The target was Glycopeptide, from Agaricomycotina.

Target sequence: MAYSRIFTALVASAIVFAGVNAESHTVTFVNNCGFGTPLLKANGQTLSTGGSVTFGGSLISAIAFLQTGSCGDNGEGCTLIETTLVNPTSPGSGSSTDISLIPPHSFSVTSGFGYFDGCDGAGADCTDANCPDAFHTSGQTGVQVACQSDNVNLAITFCD

Starting binder sequence: MKKTKLVIWFVIDEDGDEAYNYKLVDEDADDDDLDDDEGVLYKGRISVSQLKNQNGEYSDEAVILYALYRLQFAVPRGQLDEDDTDNIEVILR

A model of the two together, with the target as the first chain:
Amino acid sequence: MAYSRIFTALVASAIVFAGVNAESHTVTFVNNCGFGTPLLKANGQTLSTGGSVTFGGSLISAIAFLQTGSCGDNGEGCTLIETTLVNPTSPGSGSSTDISLIPPHSFSVTSGFGYFDGCDGAGADCTDANCPDAFHTSGQTGVQVACQSDNVNLAITFCD
Amino acid sequence: MKKTKLVIWFVIDEDGDEAYNYKLVDEDADDDDLDDDEGVLYKGRISVSQLKNQNGEYSDEAVILYALYRLQFAVPRGQLDEDDTDNIEVILR
């Protein structure tokens, strides 16, 4: 009597740690253009310059684009991929990715994405300035591609 | 710290398609009049068909998250100031 509560509290804390630290998402790039630098950015920070990167938690409000030398720092003038990779905590919550051509963004190179290790084959591809699978206005609906799989990974493609 | 209000409400269009409208408004804007565009900083719509999981279910949390994602991407587009997203009161009607 008396000492089992201390061990129970430590074990409960360890369980909470495992639950929090289990989430993982990998972003990878396939650049078939023969030029440019893939960039992944969030919160004003460059997270990748074309290398595969694994996050030990969620990736919130990240952008990706192929830096051709003509793009602004946030992909202005170029095709933009917008992504959030997160494990769902309720029905319909979870990862969401889209392609955006809303000004100041505009078509630069064929750009696309696909989920893998969950929602395999779900994605979009934008091959010209009028592609239907990209945002062209802020009020548009039906363009975001959701994924409700835990620990889903994302492939981002250029000139594929 | 600038406070804004994200007002979200359900609609059915003329084709019977279910969606949520949202608007981000200044703290001082009237958020009781859903049709009022005065003081709107950003607005959009989320189709219910995009929110549903494989069982055809969605939650209020998914609606709110999708609206917040749209706001977060509007900042790098220059369509919304970063300060407008620093302190958001969410109102789901």

All structures and outcomes described here were predicted computationally, and none was verified by experiment.

## Mutant 1: A62Q

A62, in the binder's first helix, rested against target G92 and S93. With glutamine there, predicted binding was reduced. No reliable binding mode emerged, possibly because this target loop left little room for a longer side chain.

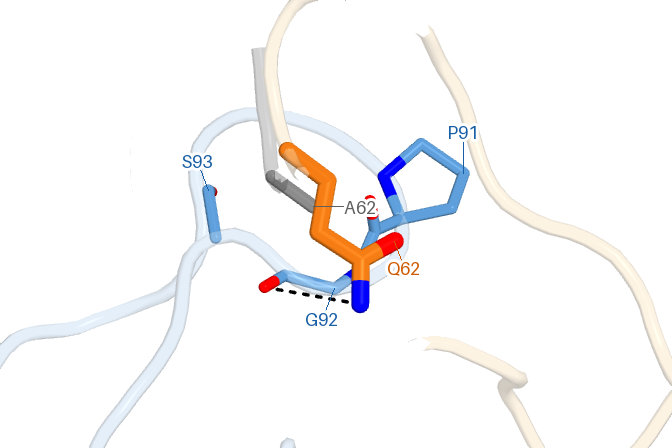
A62Q beside target P91, G92 and S93, with the old side chain in gray, the new in orange and target residues in blue. Here and below, any dashes link polar atoms that lie close in one sampled model; only those that persist from model to model count as bonds in the text.

## Mutant 2: A62V

Valine replaced the same alanine, facing target G92 and S93. Predicted affinity fell, and the binder's placement was again uncertain. That even valine was unfavorable suggested a closely confined site.

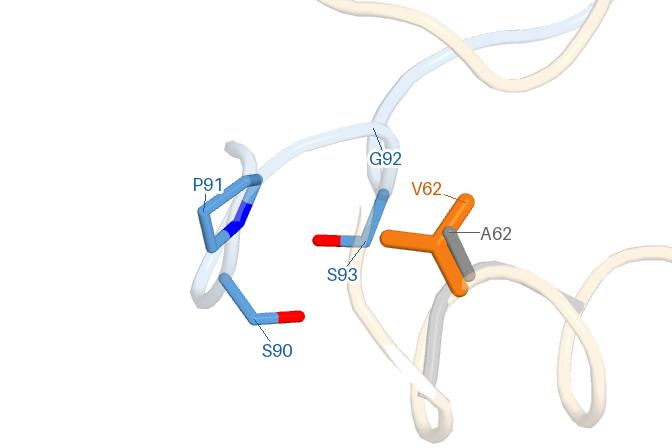
A62V overlaid on the earlier design's pose, near target S90 through S93.

## Mutant 3: I46T and Y66F

Binder I46, in the third strand, grazed target T141, while the helical Y66 lay against target S96. Predicted binding was essentially unchanged, and neither mutation was kept. T46 brushed target T141 and Q144, and F66 still met target S96, so the tyrosine hydroxyl seemed dispensable in this setting.

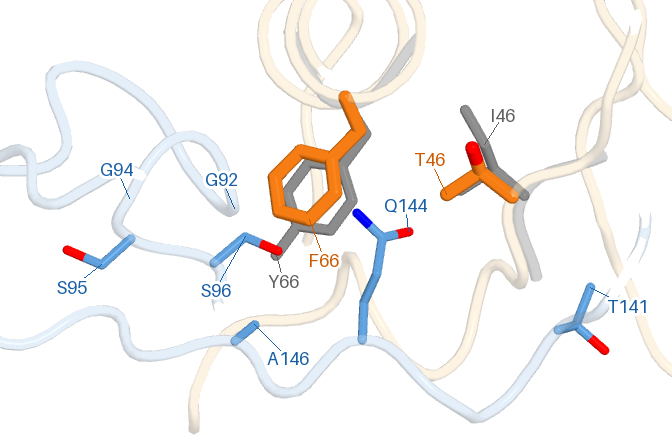
Y66F and I46T with nearby target residues, including S96, T141 and Q144.

## Mutant 4: S59D

The binder's loop residue S59 hydrogen-bonded to target S90 and to the backbone of target P91. Aspartate lowered predicted affinity and left no well-defined complex. A carboxylate cannot donate a hydrogen bond as serine's hydroxyl can, which may have loosened the link between the loops.

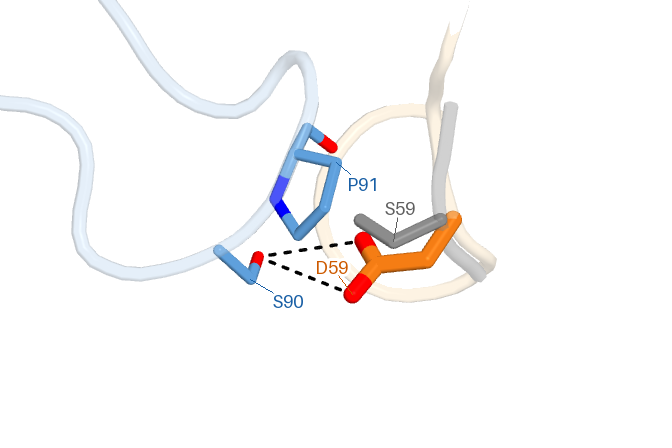
S59D next to target S90 and P91.

## Mutant 5: S59M and Q79F

This mutant replaced binder S59, the partner of target S90 and P91, and Q79, a loop residue skirting target I102 and P103. Predicted binding was reduced, with no dependable placement of the binder. Loss of the serine hydroxyl would fit both this result and S59D, although Q79F could also have contributed.

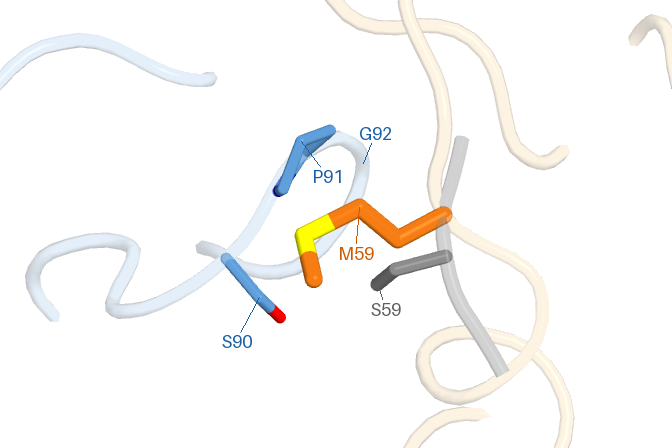
S59M superimposed on the earlier design's pose, beside target S90, P91 and G92.

## Mutant 6: R70S and F73G

On the binder's helix, R70 leaned on target F135, and F73 covered target S61, I63, E82 and T83. Predicted affinity fell when both were shortened. The resulting pose was too uncertain to interpret, but lost contact surface was a plausible cause, and glycine may also have destabilized the helix.

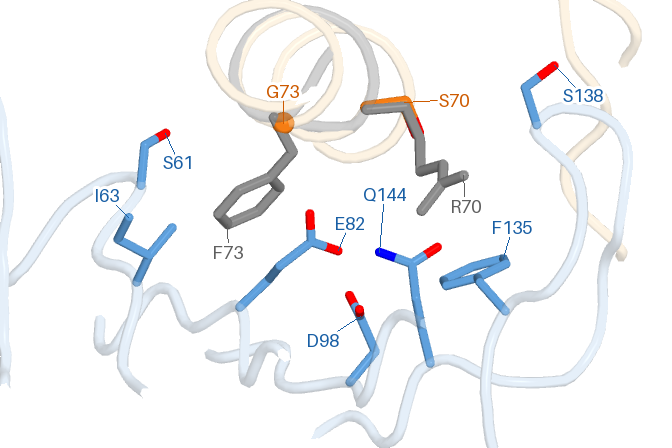
F73G and R70S overlaid on the earlier design's pose, near target S61, I63, E82 and F135.

## Mutant 7: Y58R and F73R

Arginines replaced binder Y58, a loop residue at the fringe of target P91 and G92, and F73, on the patch around target I63. Predicted binding was reduced, so the starting sequence remained the working design. No convincing complex formed in the prediction. A charge may have suited the F73 site poorly, but the two effects could not be separated.

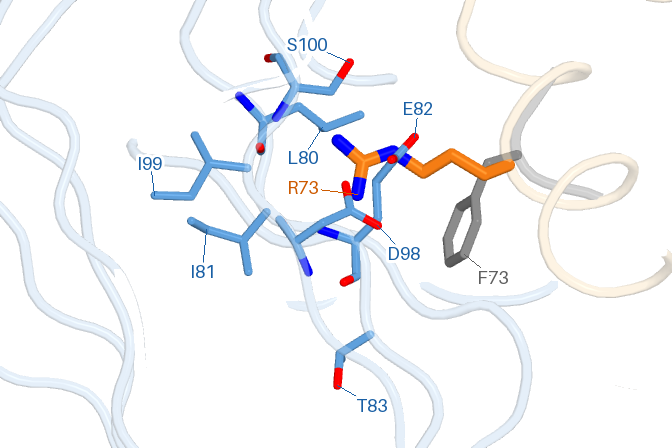
F73R placed on the earlier design's pose, near target E82, T83, D98 and S100.

## Mutant 8: P76Y

P76, late in the binder's helix, touched target N74. Tyrosine greatly improved predicted binding, and this mutant became the working design.

Y76 lay against target I63 and hydrogen-bonded to the backbones of target N43 and S61, while its own backbone bonded to target N74. Farther away, binder R45 and Y66 gained hydrogen bonds to the target backbone at S138 and G94, respectively, although F73 lost touch with target T83. Tyrosine probably suited this site by offering a ring to a nonpolar side chain and a hydroxyl to exposed backbone. Removing proline may also have relaxed the helix.

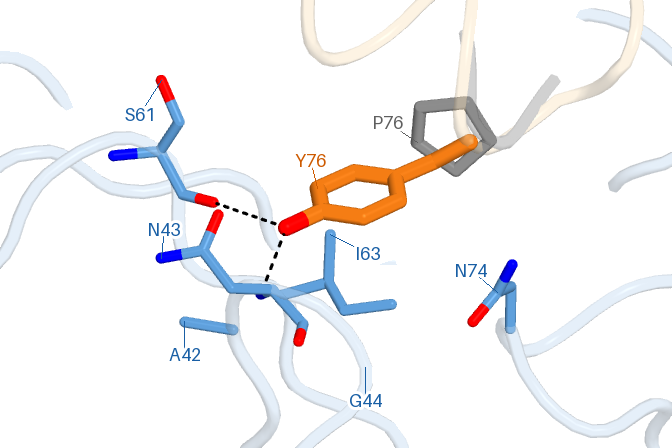
P76Y among target residues including N43, S61, I63 and N74.

## Mutant 9: R70Q

Binder R70 lay along target F135. On its mutation to glutamine, predicted affinity fell. Q70 made only glancing contact with target E82, D98, F135 and Q144. Arginine's reach and positive charge probably made it the better partner for an aromatic ring with acidic neighbors.

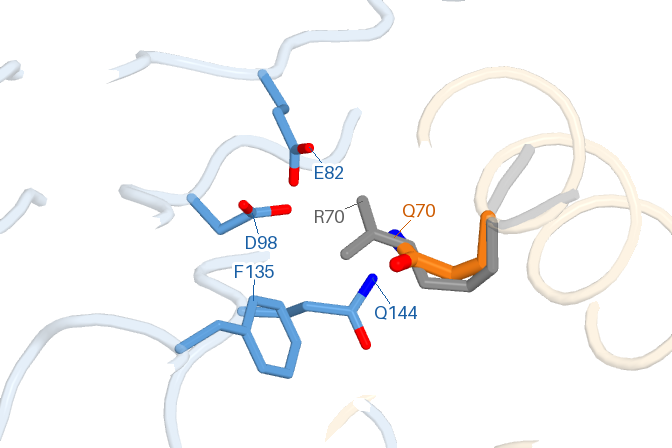
R70Q with target E82, D98, F135 and Q144.

## Mutant 10: R77L

R77, in the binder's helix, formed a salt bridge with target E82 and contacted target I102, P104 and H105. Predicted binding was sharply reduced by leucine. Of those partners, L77 retained only H105. The site appeared to need both a positive charge and a chain long enough to reach the acid while lying along the target loop.

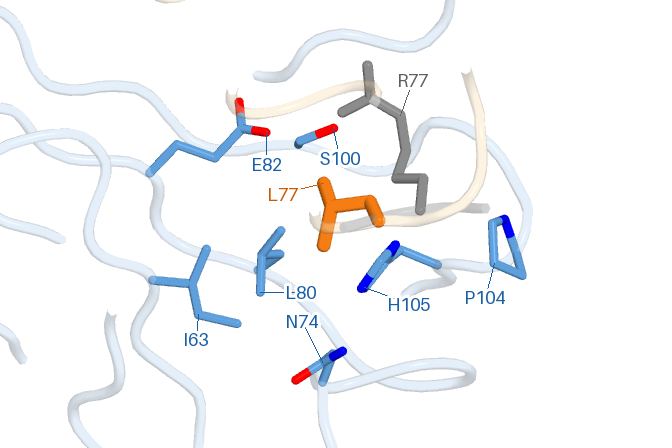
R77L near target E82, S100, P104 and H105.

## Mutant 11: F73R

Binder F73, which contacted target S61, I63 and E82 in the working design, was this time mutated alone. Predicted affinity fell steeply, and the binder could not be placed with confidence. Despite the nearby acid, the site seemed to prefer a flat, nonpolar ring to a flexible cation.

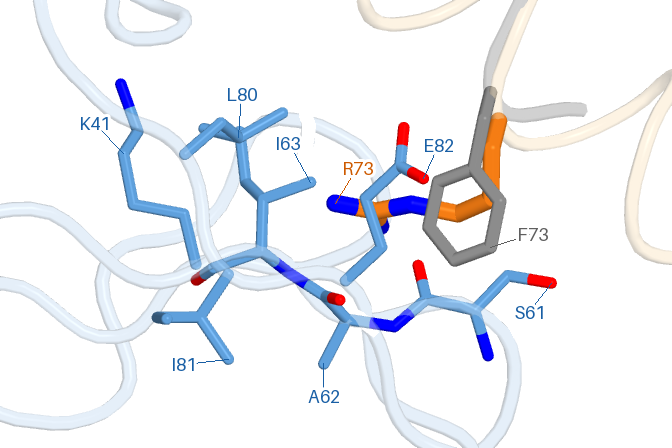
F73R overlaid on the earlier design's pose, beside target S61, I63 and E82.

## Mutant 12: Y69I and F73Y

Binder Y69 rested on target I60 and T84, one helical turn from F73 and its target partners S61, I63 and E82. The double mutation reduced predicted binding.

I69 kept only the target T84 contact. Y73 preserved the ring's contacts and added hydrogen bonds to target T84 and the T83 backbone. Those bonds may not have repaid the cost of stripping water from the hydroxyl, or the loss may have come from position 69; the contacts did not settle which.

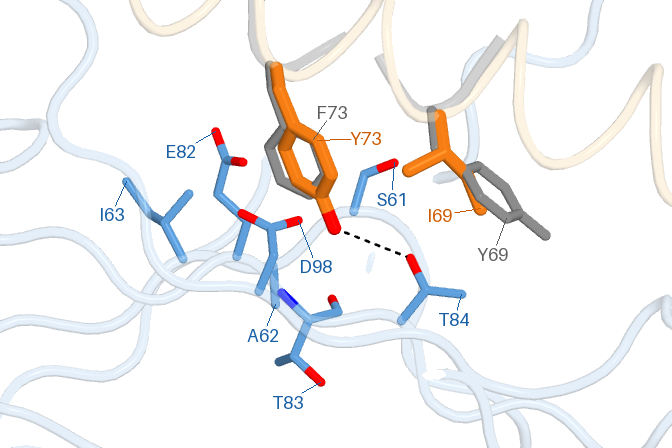
F73Y and Y69I facing target S61, I63, E82, T83 and T84.

## Mutant 13: Q50F and Y69D

The binder's loop residue Q50 touched target G142 and Q144, hydrogen-bonding to the latter's backbone, while Y69 met target I60 and T84. Predicted affinity rose, and both mutations joined P76Y in the working design.

F50 spread across target S96, Q144, V145 and A146, and D69 hydrogen-bonded to target S61 and T84. The ring plausibly supplied broader packing, while the carboxylate suited the two hydroxyl donors. Neither mutation was tested alone, so the gain could be assigned only to the pair.

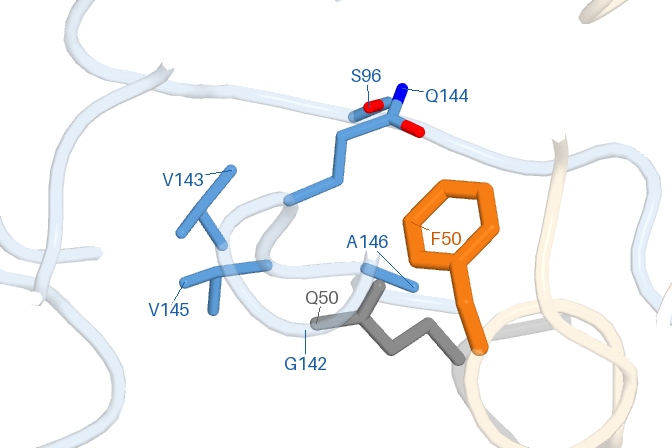
Q50F beside target S96 and G142 through A146.

## Mutant 14: Y42Q and A62H

Y42, in the binder's third strand, contacted target S138, and A62 sat against target G92 and S93. Predicted binding was greatly reduced.

Q42 scarcely reached target S138. H62 formed hydrogen bonds to target S90 and the P91 backbone, but binder S59 lost its own bonds to those residues. Histidine may have crowded out the serine, consistent with the other enlargements of A62, though Y42Q could have added to the loss.

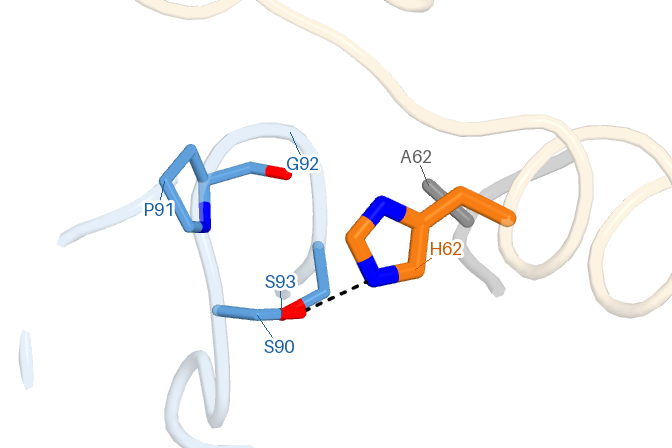
A62H against target S90, P91, G92 and S93.

## Mutant 15: E57L and F73Q

Binder E57, in a loop, only skimmed target P91 and G92, whereas F73 pressed on target S61, I63 and E82. A large fall in predicted affinity followed the two mutations.

L57 remained peripheral. Q73 hydrogen-bonded to the backbone of target A62 but no longer reached target I63. Binder Y76 also lost its bond to the target S61 backbone, and R77 its contacts with target I102 and P104. Loss of the ring was the likelier cause, given the result for F73R alone.

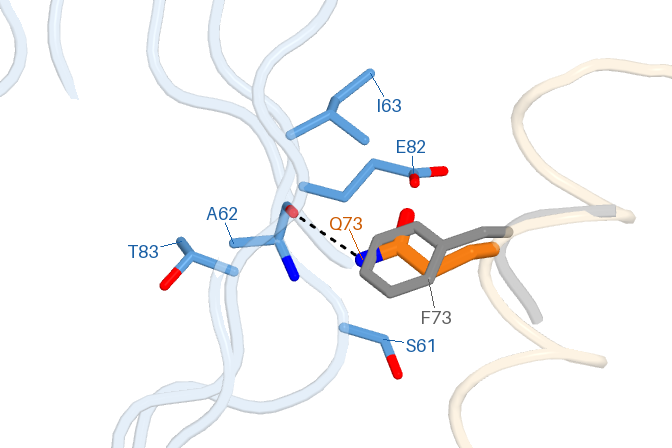
F73Q with target S61, A62, I63, E82 and T83.

## What the predictions favored

The best design overall was mutant 13, which carried Q50F, Y69D and P76Y. Its modelled interface was confident, and its predicted binding was greatly improved over the start.

Final binder sequence: MKKTKLVIWFVIDEDGDEAYNYKLVDEDADDDDLDDDEGVLYKGRISVSFLKNQNGEYSDEAVILYALDRLQFAVYRGQLDEDDTDNIEVILR

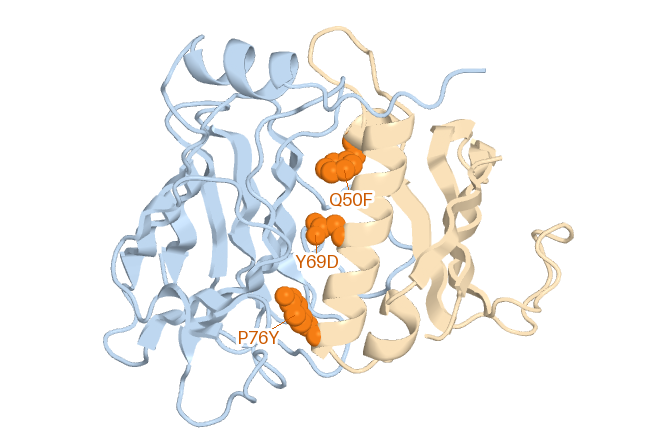
The final complex, with the target in pale blue, the binder in pale orange and the side chains changed from the start as orange spheres.

The predictions favored a binder helix with two aromatic residues against target I63: phenylalanine at 73 and, at 76, a tyrosine that also bonded to the target backbone. They favored long, positive side chains at 70 and 77; in the final model both arginines formed salt bridges with target E82, and R70 also with target D98. Phenylalanine at 50, near target V145, and aspartate at 69, facing target S61 and T84, were favored as a pair. Beside the target's S90 to S93 loop, the preference was for small residues, alanine at 62 and a hydrogen-bonding serine at 59.

The changes to avoid, by these predictions, were enlarging binder A62, replacing S59, shortening either arginine and removing the ring at 73. New hydrogen bonds gave no assurance of better predicted binding, especially when established contacts were lost alongside them.